User: What surface of the target does this antibody Fv cover? The target is an EscE/YscE/SsaE family type III secretion needle protein co-chaperone from Paraburkholderia.

Target: MNSKLPHTSFQPPPEAMTELETELKGPHGEQRAQALLAQLKTLTERIDQELRRKSTPERFKELTTIKQALSASSTVIETFSRQPQ

Starting Fv: VH: DVQLQESGPSLVKPSQTLSLTCSVTGDEESYSYMSWIRKFPGNRLEYMGYVYYSGYKFYNPSLKSRISITRDTSKNQYYLDLNSVTTEDTATYYCANSIFQYWGQGTLVTVSA VL: DIVLTQSPATLSVTPGNSVSLSCRASQSVVFFVHWYQQKSHESPRLLIKYMTDLESGIPSRFRGRGRGTRFRLSINSVETEDFGMYFCQQTFNLPVTFGGGTKLEIK

Predicted complex (target, then binder):
Amino acid sequence: MNSKLPHTSFQPPPEAMTELETELKGPHGEQRAQALLAQLKTLTERIDQELRRKSTPERFKELTTIKQALSASSTVIETFSRQPQ
Amino acid sequence: DVQLQESGPSLVKPSQTLSLTCSVTGDEESYSYMSWIRKFPGNRLEYMGYVYYSGYKFYNPSLKSRISITRDTSKNQYYLDLNSVTTEDTATYYCANSIFQYWGQGTLVTVSA
Amino acid sequence: DIVLTQSPATLSVTPGNSVSLSCRASQSVVFFVHWYQQKSHESPRLLIKYMTDLESGIPSRFRGRGRGTRFRLSINSVETEDFGMYFCQQTFNLPVTFGGGTKLEIK
């Protein structure tokens, strides 16, 4: 189950954000974004597999926090890239 | 494999509480948490909420304080209570597992005077 | 709430032909879109998860694609068992929401 991420931010150092943003907006940005989104999707599916298993309340909170971070990262990648029309 | 089955009354009067049970059989891993979904006349689906086996919950804000989703850890049963029902709560009610891979057969609940 | 708008509402097709069903989200849901089939008097059946991933046991004639706010479910060479309702679902934000459905019926 995916939930909102009010407290989680995927914010690398400003220099790294500038480089990633520039790459994603550049001429190969769509291909780069698709590759990153595919990786994020795979990680999201692994987290969902773990959420199917019974776990402690602490582990459940950890897994849902990670899933929220993956959602936020996916949104950032999509936002910085060119979108199909 | 996992089987889910909803049970409860098919007719409820306005202002009463609708109470349903979801019974689960099969692989224990498949019921780490359980969702309730309802389908209104006209094919509109509404997600109602979930309860995780450890007690964590989410309720759709559209249902606010009217909804309670609980479980009995000893019986592999999940419960839906919806208070103060009106005719607009007439729907087919489903329970489904965490990834919506398994759904119960659904139970039609009619709210009528 | 994220609104999912499915079109067309009804799609008539002769078995053997191919179809494409549309689902549009009111905001980006990235790849958090899933597709379900529901036949009369049955429960929803998961077909496609995470936009493109075919659920185990689902025929390969079903294919999902899209990105962001626009998603499609394609059925190549429709078979008689494929007629029924099709729903898209987003799990990007709570509450989970569903589209209004597309009825696939025999022409």
């Amino acid at each position: 189950m995916n939930s909102k991420l009010p407290h989680t931010s995927f914010q690398p150092p400003p220099e790294a954000m500038t480089e990633l943003e520039t790459e994603l907006k550049g001429p190969h940005g769509e291909q780069r974004a698709q590759a990153l989104l595919a990786q994020l999707k795979t990680l999201t599916e692994r987290i969902d597999q773990e959420l199917r298993r019974k776990s402690t309340p602490e582990r459940f909170k950890e897994l849902t926090t990670i899933k929220q971070a993956l959602s936020a990262s996916s949104t950032v990648i999509e936002t910085f890239s060119r979108q199909p029309q | 494999d996992v089987q889910l089955q909803e049970s409860g009354p098919s007719l409820v009067k306005p202002s009463q509480t609708l109470s349903l049970t979801c019974s689960v059989t099969g692989d224990e891993e498949s019921y780490s948490y359980m969702s309730w979904i309802r389908k209104f006349p006209g094919n509109r689906l509404e997600y109602m909420g979930y309860v995780y086996y450890s007690g964590y919950k989410f309720y759709n804000p559209s249902l606010k304080s009217r909804i309670s989703i609980t479980r009995d850890t000893s019986k592999n049963q999940y419960y839906l209570d919806l208070n103060s029902v009106t005719t607009e709560d007439t729907a087919t009610y489903y329970c489904a597992n965490s990834i919506f891979q398994y759904w119960g057969q659904g139970t039609l609940v009619t709210v009528s005077a | 709430d994220i609104v999912l708008t499915q079109s067309p509402a009804t799609l008539s097709v002769t078995p053997g032909n191919s179809v494409s069903l549309s689902c549009r989200a009111s905001q980006s849901v990235v790849f958090f879109v899933h597709w379900y089939q529901q036949k009369s008097h049955e429960s929803p059946r998961l077909l496609i998860k995470y936009m493109t991933d075919l659920e185990s046991g689902i025929p390969s004639r079903f294919r999902g694609r899209g990105r962001g706010t626009r998603f499609r479910l394609s059925i190549n060479s429709v078979e008689t068992e494929d007629f029924g309702m099709y729903f898209c679902q987003q799990t990007f934000n709570l509450p989970v929401t569903f589209g209004g459905g597309t009825k696939l019926e025999i022409k």

Expert: It covers a helical face and nearby loops. The light chain (LC) lies across target K41, T44, E45 and D48 and reaches S71, S74 and E78. The heavy chain (HC) covers target L51 to F60, including the basic run R52, R53 and K54. Both meet the target's N-terminus. Numbering is sequential along each chain. All structures and binding changes here come from a computational model assessing predicted interfaces, not from measurement.

User: With that design as the baseline, what does HC E29N/S54A do?

Expert: HC E29, in CDR-H1, forms a salt bridge with target R53, and HC S54, in CDR-H2, grazes target P57. Predicted binding is essentially unchanged, so the baseline stays. The asparagine only brushes target R52 and R53, and the alanine remains peripheral. The salt bridge seems dispensable.

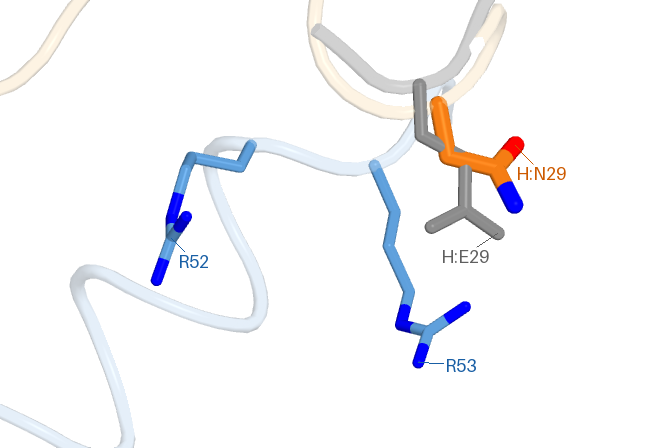
HC E29N beside target R52 and R53, with the old side chain gray, the new one orange and target residues blue. Throughout, dashed lines are the polar contacts of just the one model drawn; the discussion ignores those that don't recur across predictions.

User: How about HC Y53L with LC F31S?

Expert: HC Y53 rests on target K54 and S55 and hydrogen bonds to the S55 backbone. LC F31, in CDR-L1, lies against target K41 and S74. Predicted binding is much weaker. No reliable pose emerges, so there are no new contacts to interpret. Losing two aromatic surfaces may be the cause, but their shares cannot be separated.

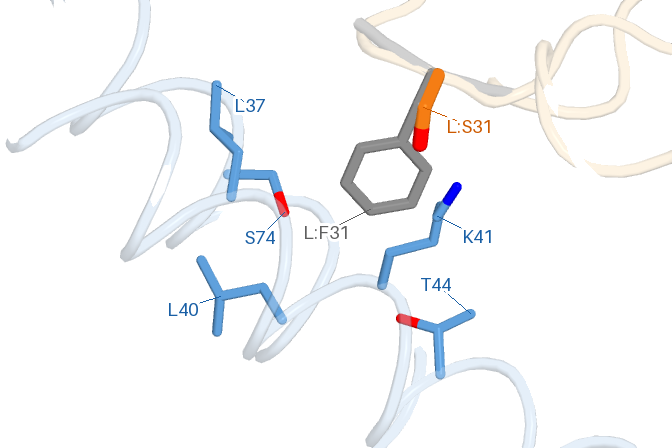
LC F31S laid onto the earlier pose, near target L37, L40, K41, T44 and S74.

User: What happens with HC S98Y/I99T, in CDR-H3?

Expert: HC S98 hardly reaches target R52, while HC I99 leans on it. The pair is predicted to improve binding and becomes the baseline. The tyrosine packs against target D48 and L51 and hydrogen bonds to D48 and K67, and the threonine keeps the R52 contact. A ring with a polar tip plausibly fills space that serine left empty, though neither edit is tested alone.

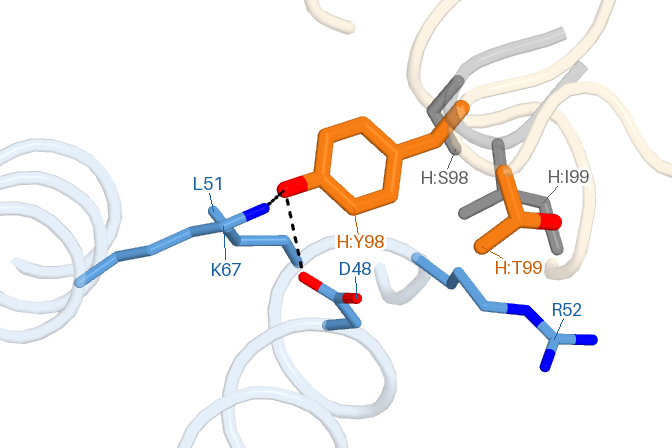
HC S98Y/I99T with target D48, L51, R52 and K67.

User: And LC V30K/Y50R?

Expert: LC V30 touches target S74. LC Y50, in CDR-L2, spreads over target K41, T44, E45 and D48, with a hydrogen bond to D48. Predicted binding is sharply reduced, and the complex cannot be placed with confidence. Arginine might seem suited to the acids, but it gives up the ring and brings positive charge near target K41. The lysine could also contribute.

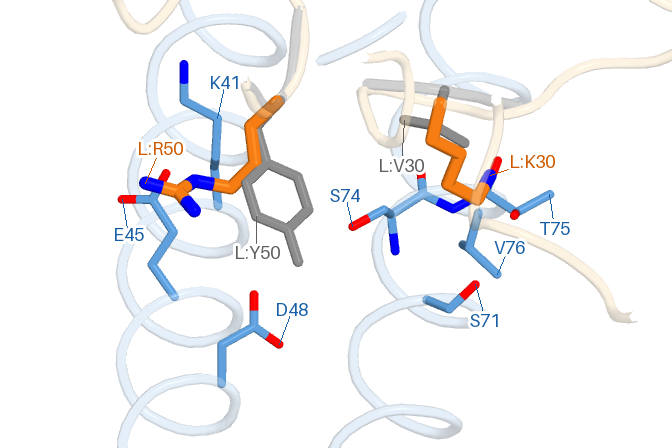
LC V30K/Y50R laid onto the earlier pose, with target K41, E45, D48 and S74 among the residues drawn.

User: The next step is HC Y98W with LC V30G. The tyrosine bonds to target D48 and K67, and the valine sits on target S74. What follows?

Expert: These edits are predicted to impair binding severely. Tryptophan keeps a bond to target D48 and contact with L51, but loses K67. Glycine barely reaches target S74. Tyrosine's hydroxyl can both donate and accept hydrogen bonds, whereas tryptophan's NH only donates, which may explain the lost link. Glycine may also loosen CDR-L1.

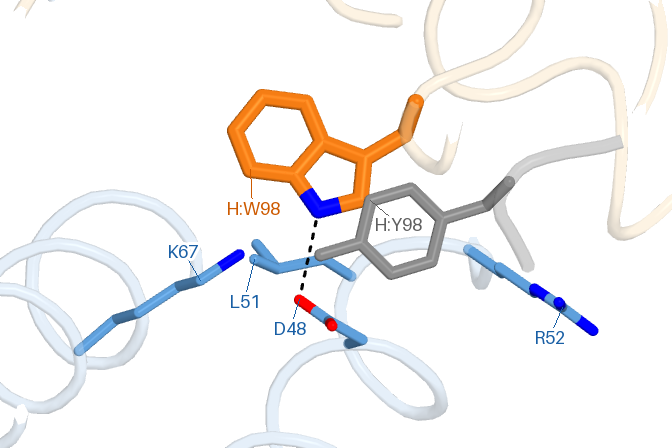
HC Y98W with target D48, L51, R52 and K67.

User: What about LC F31R/F92L?

Expert: In this baseline LC F31 nestles among target L37, L40, K41 and S74, while LC F92, in CDR-L3, skims target S71 and T75. Predicted binding is far weaker, with no dependable pose. A charged arginine between leucines and a lysine is the likelier culprit, since the other position makes so little contact.

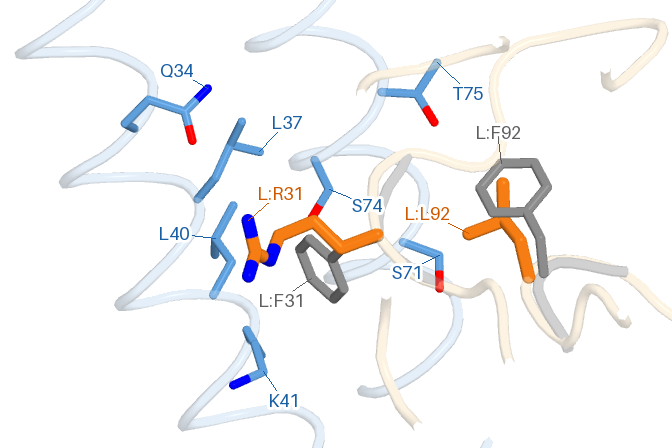
LC F31R/F92L with target residues including L37, L40, K41, S71, S74 and T75.

User: Now HC Y53L/S54M. These residues lie against target K54 and P57, respectively. How does it fare?

Expert: Predicted binding is reduced. Methionine keeps the target P57 contact, but leucine leaves K54 and only grazes P57. HC S32 and Y52 also lose hydrogen bonds to the target backbone from L51 to R53. The ring at HC 53 may help seat the heavy chain here.

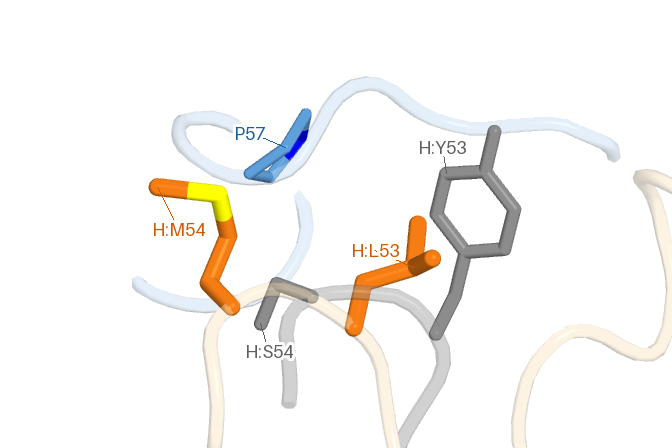
HC Y53L/S54M near target P57, with the old binder laid onto the new pose.

User: What comes of HC S30D with LC F31T?

Expert: HC S30 has no stable target contact, and LC F31 occupies the patch around target L37 and L40. There is a large drop in predicted binding. The aspartate gains a salt bridge with target R52, but threonine scarcely touches K41, and LC F32 and Y50 lose some packing. Threonine is probably too small to cover the patch, and the new charge pair does not compensate.

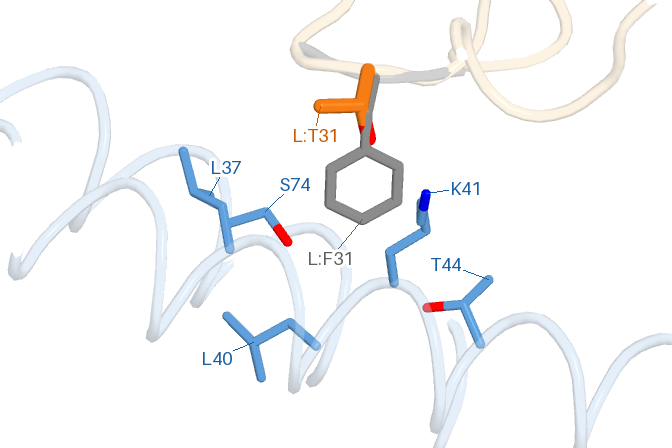
LC F31T with target L37, L40, K41, T44 and S74.

User: HC Y53 packs against target K54, and HC T99 against target R52. What does HC Y53R/T99D do?

Expert: Predicted binding is again much weaker. The aspartate forms a salt bridge with target R52, but the arginine puts positive charge beside K54, and hydrogen bonds to the R52 and R53 backbone disappear. Repulsion is a plausible cause, although the aspartate may carry its own cost.

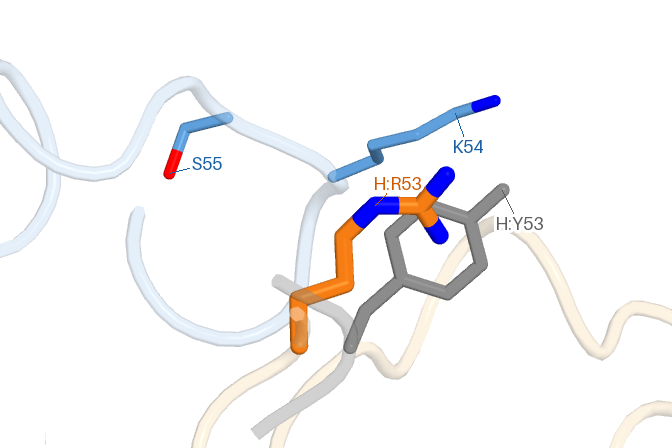
HC Y53R with target K54 and S55.

User: And HC S32G/S54D?

Expert: HC S32 hydrogen bonds to the backbone of target L51 and R52 and packs along R52 to K54. HC S54 touches target P57. The pair is predicted to impair binding. The pose shifts, glycine holds no lasting contact, and HC Y52 loses its hydrogen bonds, while aspartate pairs with target K61. The new contacts apparently do not repay the lost ones.

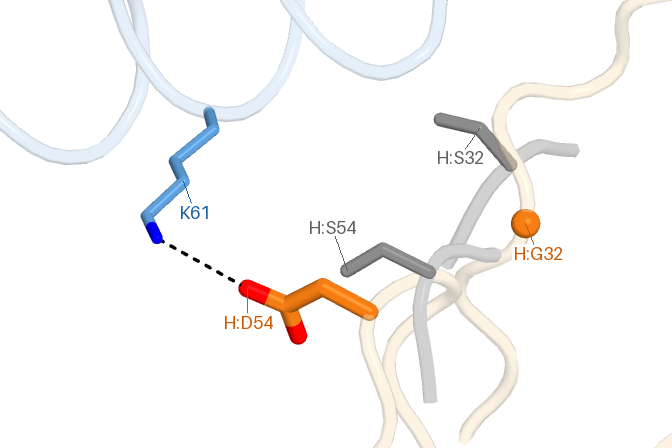
HC S32G/S54D near target K61, with the old binder laid onto the new pose.

User: What about HC Y52D with LC F92L?

Expert: HC Y52, in CDR-H2, hydrogen bonds to target S55 and the R53 and S55 backbone, and packs against F60. LC F92 skims target S71 and T75. Predicted binding is stronger, and this becomes the baseline. Aspartate has no steady target contact, and leucine remains marginal. The pose shifts: HC Y53 moves from target K54 onto P57 and F60, HC D27 meets K54, and HC S32 loses its backbone bonds. Removing the ring may allow a better fit, but the contacts do not clearly explain the gain or say which edit provides it.

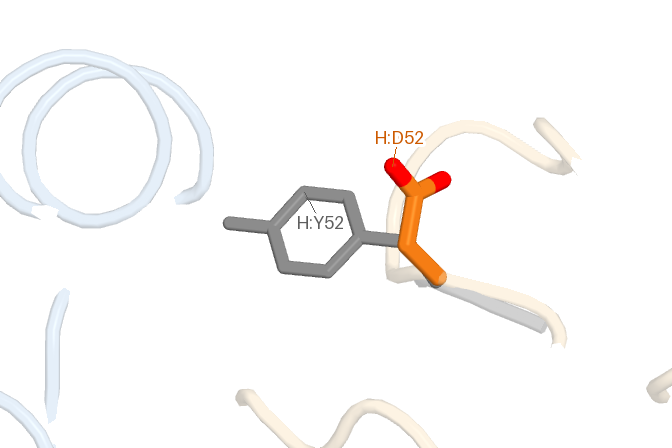
HC Y52D, with the old binder laid onto the new pose and no target residue close enough to draw.

User: From there, what does HC F100I with LC Y50E do?

Expert: HC F100 touches target M1. LC Y50 covers target K41, T44, E45 and D48 and now bonds to both D48 and K67. Predicted binding is reduced. The pose moves, isoleucine loses M1, and glutamate keeps K41 and T44 but sits near the acidic E45 and D48. This mixed-charge surface may suit a neutral ring better than either charge, though the HC edit could share the blame.

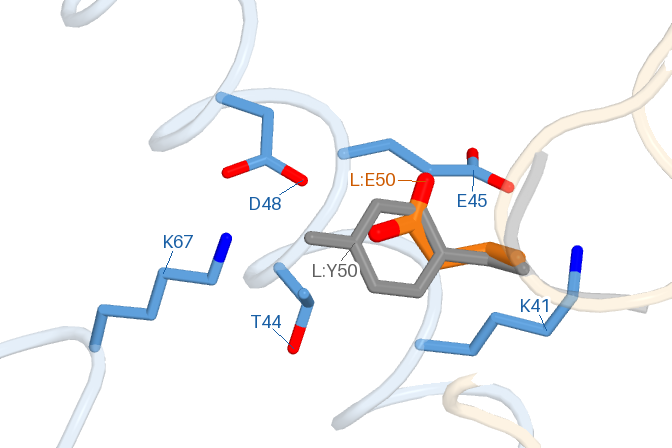
LC Y50E with target K41, T44, E45, D48 and K67.

User: In this pose neither HC E29 nor HC Y56 has a steady target contact. What happens with HC E29D/Y56N?

Expert: Predicted binding stays about level, and the baseline is kept. Neither replacement engages the target, and contacts elsewhere change modestly. Both positions probably tolerate these edits because they lie outside the interface.

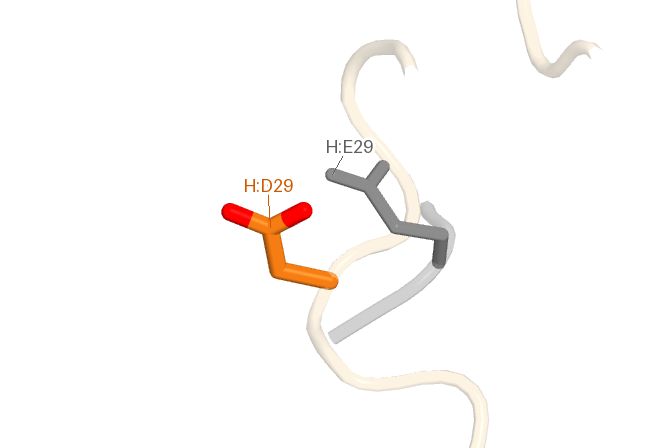
HC E29D, with no target residue close enough to draw.

User: How about HC Y31Q with LC F31Q?

Expert: HC Y31 lies on target K54 and S55, and LC F31 still fills its patch. Predicted binding is weaker. The HC glutamine makes no stable contact. The LC glutamine touches target L37 and K41 and bonds to the L37 backbone, but gives up L40 and S74. Flexible amides likely replace the rings' broad packing poorly.

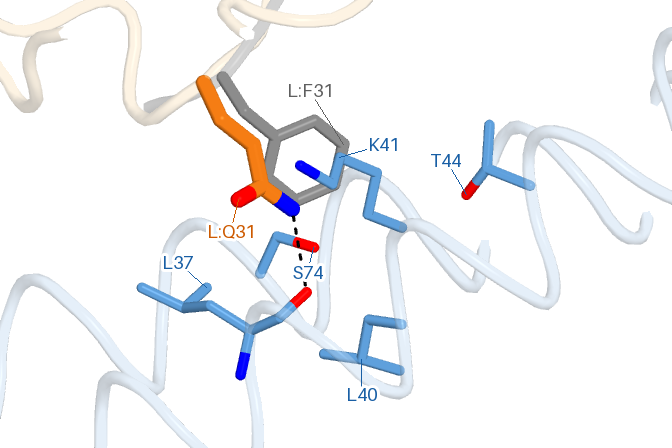
LC F31Q with target L37, L40, K41, T44 and S74.

User: And LC T52S/N93R?

Expert: LC T52 hydrogen bonds to target K41, and LC N93 brushes target N2 and K4. There is no real change in predicted binding, so the baseline stands. Serine preserves the bond, suggesting that the hydroxyl is enough, and arginine only grazes target T75.

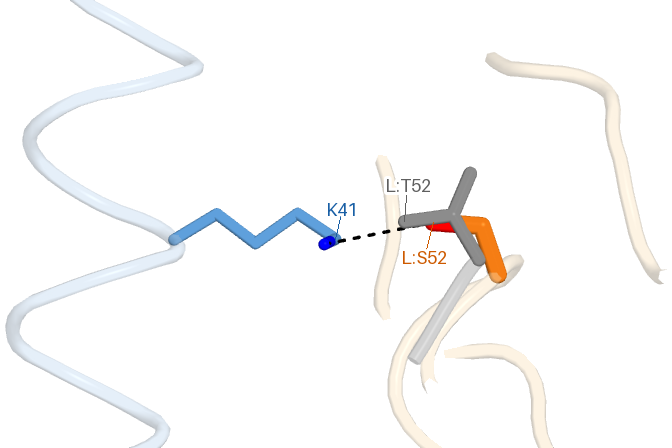
LC T52S with target K41.

User: Which design is best overall?

Expert: The one carrying HC Y52D/S98Y/I99T and LC F92L. Its predicted binding is much stronger than the starting design's, and its interface is modelled with confidence.

Final Fv: VH: DVQLQESGPSLVKPSQTLSLTCSVTGDEESYSYMSWIRKFPGNRLEYMGYVDYSGYKFYNPSLKSRISITRDTSKNQYYLDLNSVTTEDTATYYCANYTFQYWGQGTLVTVSA VL: DIVLTQSPATLSVTPGNSVSLSCRASQSVVFFVHWYQQKSHESPRLLIKYMTDLESGIPSRFRGRGRGTRFRLSINSVETEDFGMYFCQQTLNLPVTFGGGTKLEIK

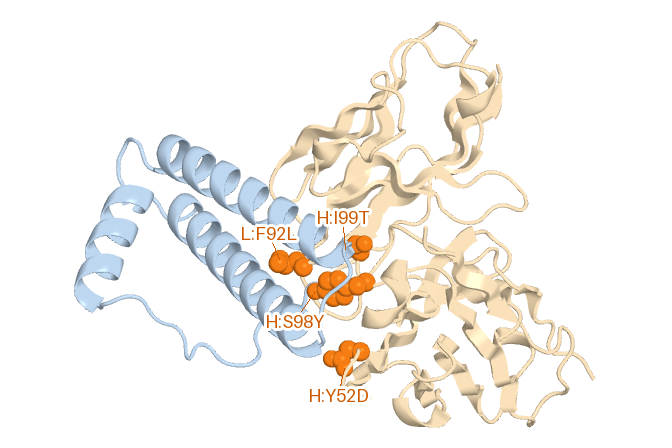
The final complex, with the target pale blue, the binder pale orange and side chains that differ from the start as orange spheres.

User: So what does this target want from a binder?

Expert: The predictions favor aromatic coverage, with the caveat that every step pairs two edits. They favor phenylalanine at LC 31 against target L37, L40, K41 and S74, and tyrosine at LC 50, bonding to target D48 and K67. Tyrosine also suits HC 98, which ends up against target M1, L51, F60 and T64, and HC 53, over target P57, F60 and K61. HC Y31 covers target K54 and S55.

Around these rings, the model supports a small hydroxyl side chain at LC 52 for target K41, threonine at HC 99 against target R52, and valine at LC 30 against target S74. HC 52 can do without its ring, while HC 29, HC 56 and LC 93 tolerate the edits tried.

The predictions argue against shrinking the contacting rings at LC 31 and HC 53, putting either charge at LC 50, or placing arginine beside target K54. They also discourage giving up packing to gain a salt bridge.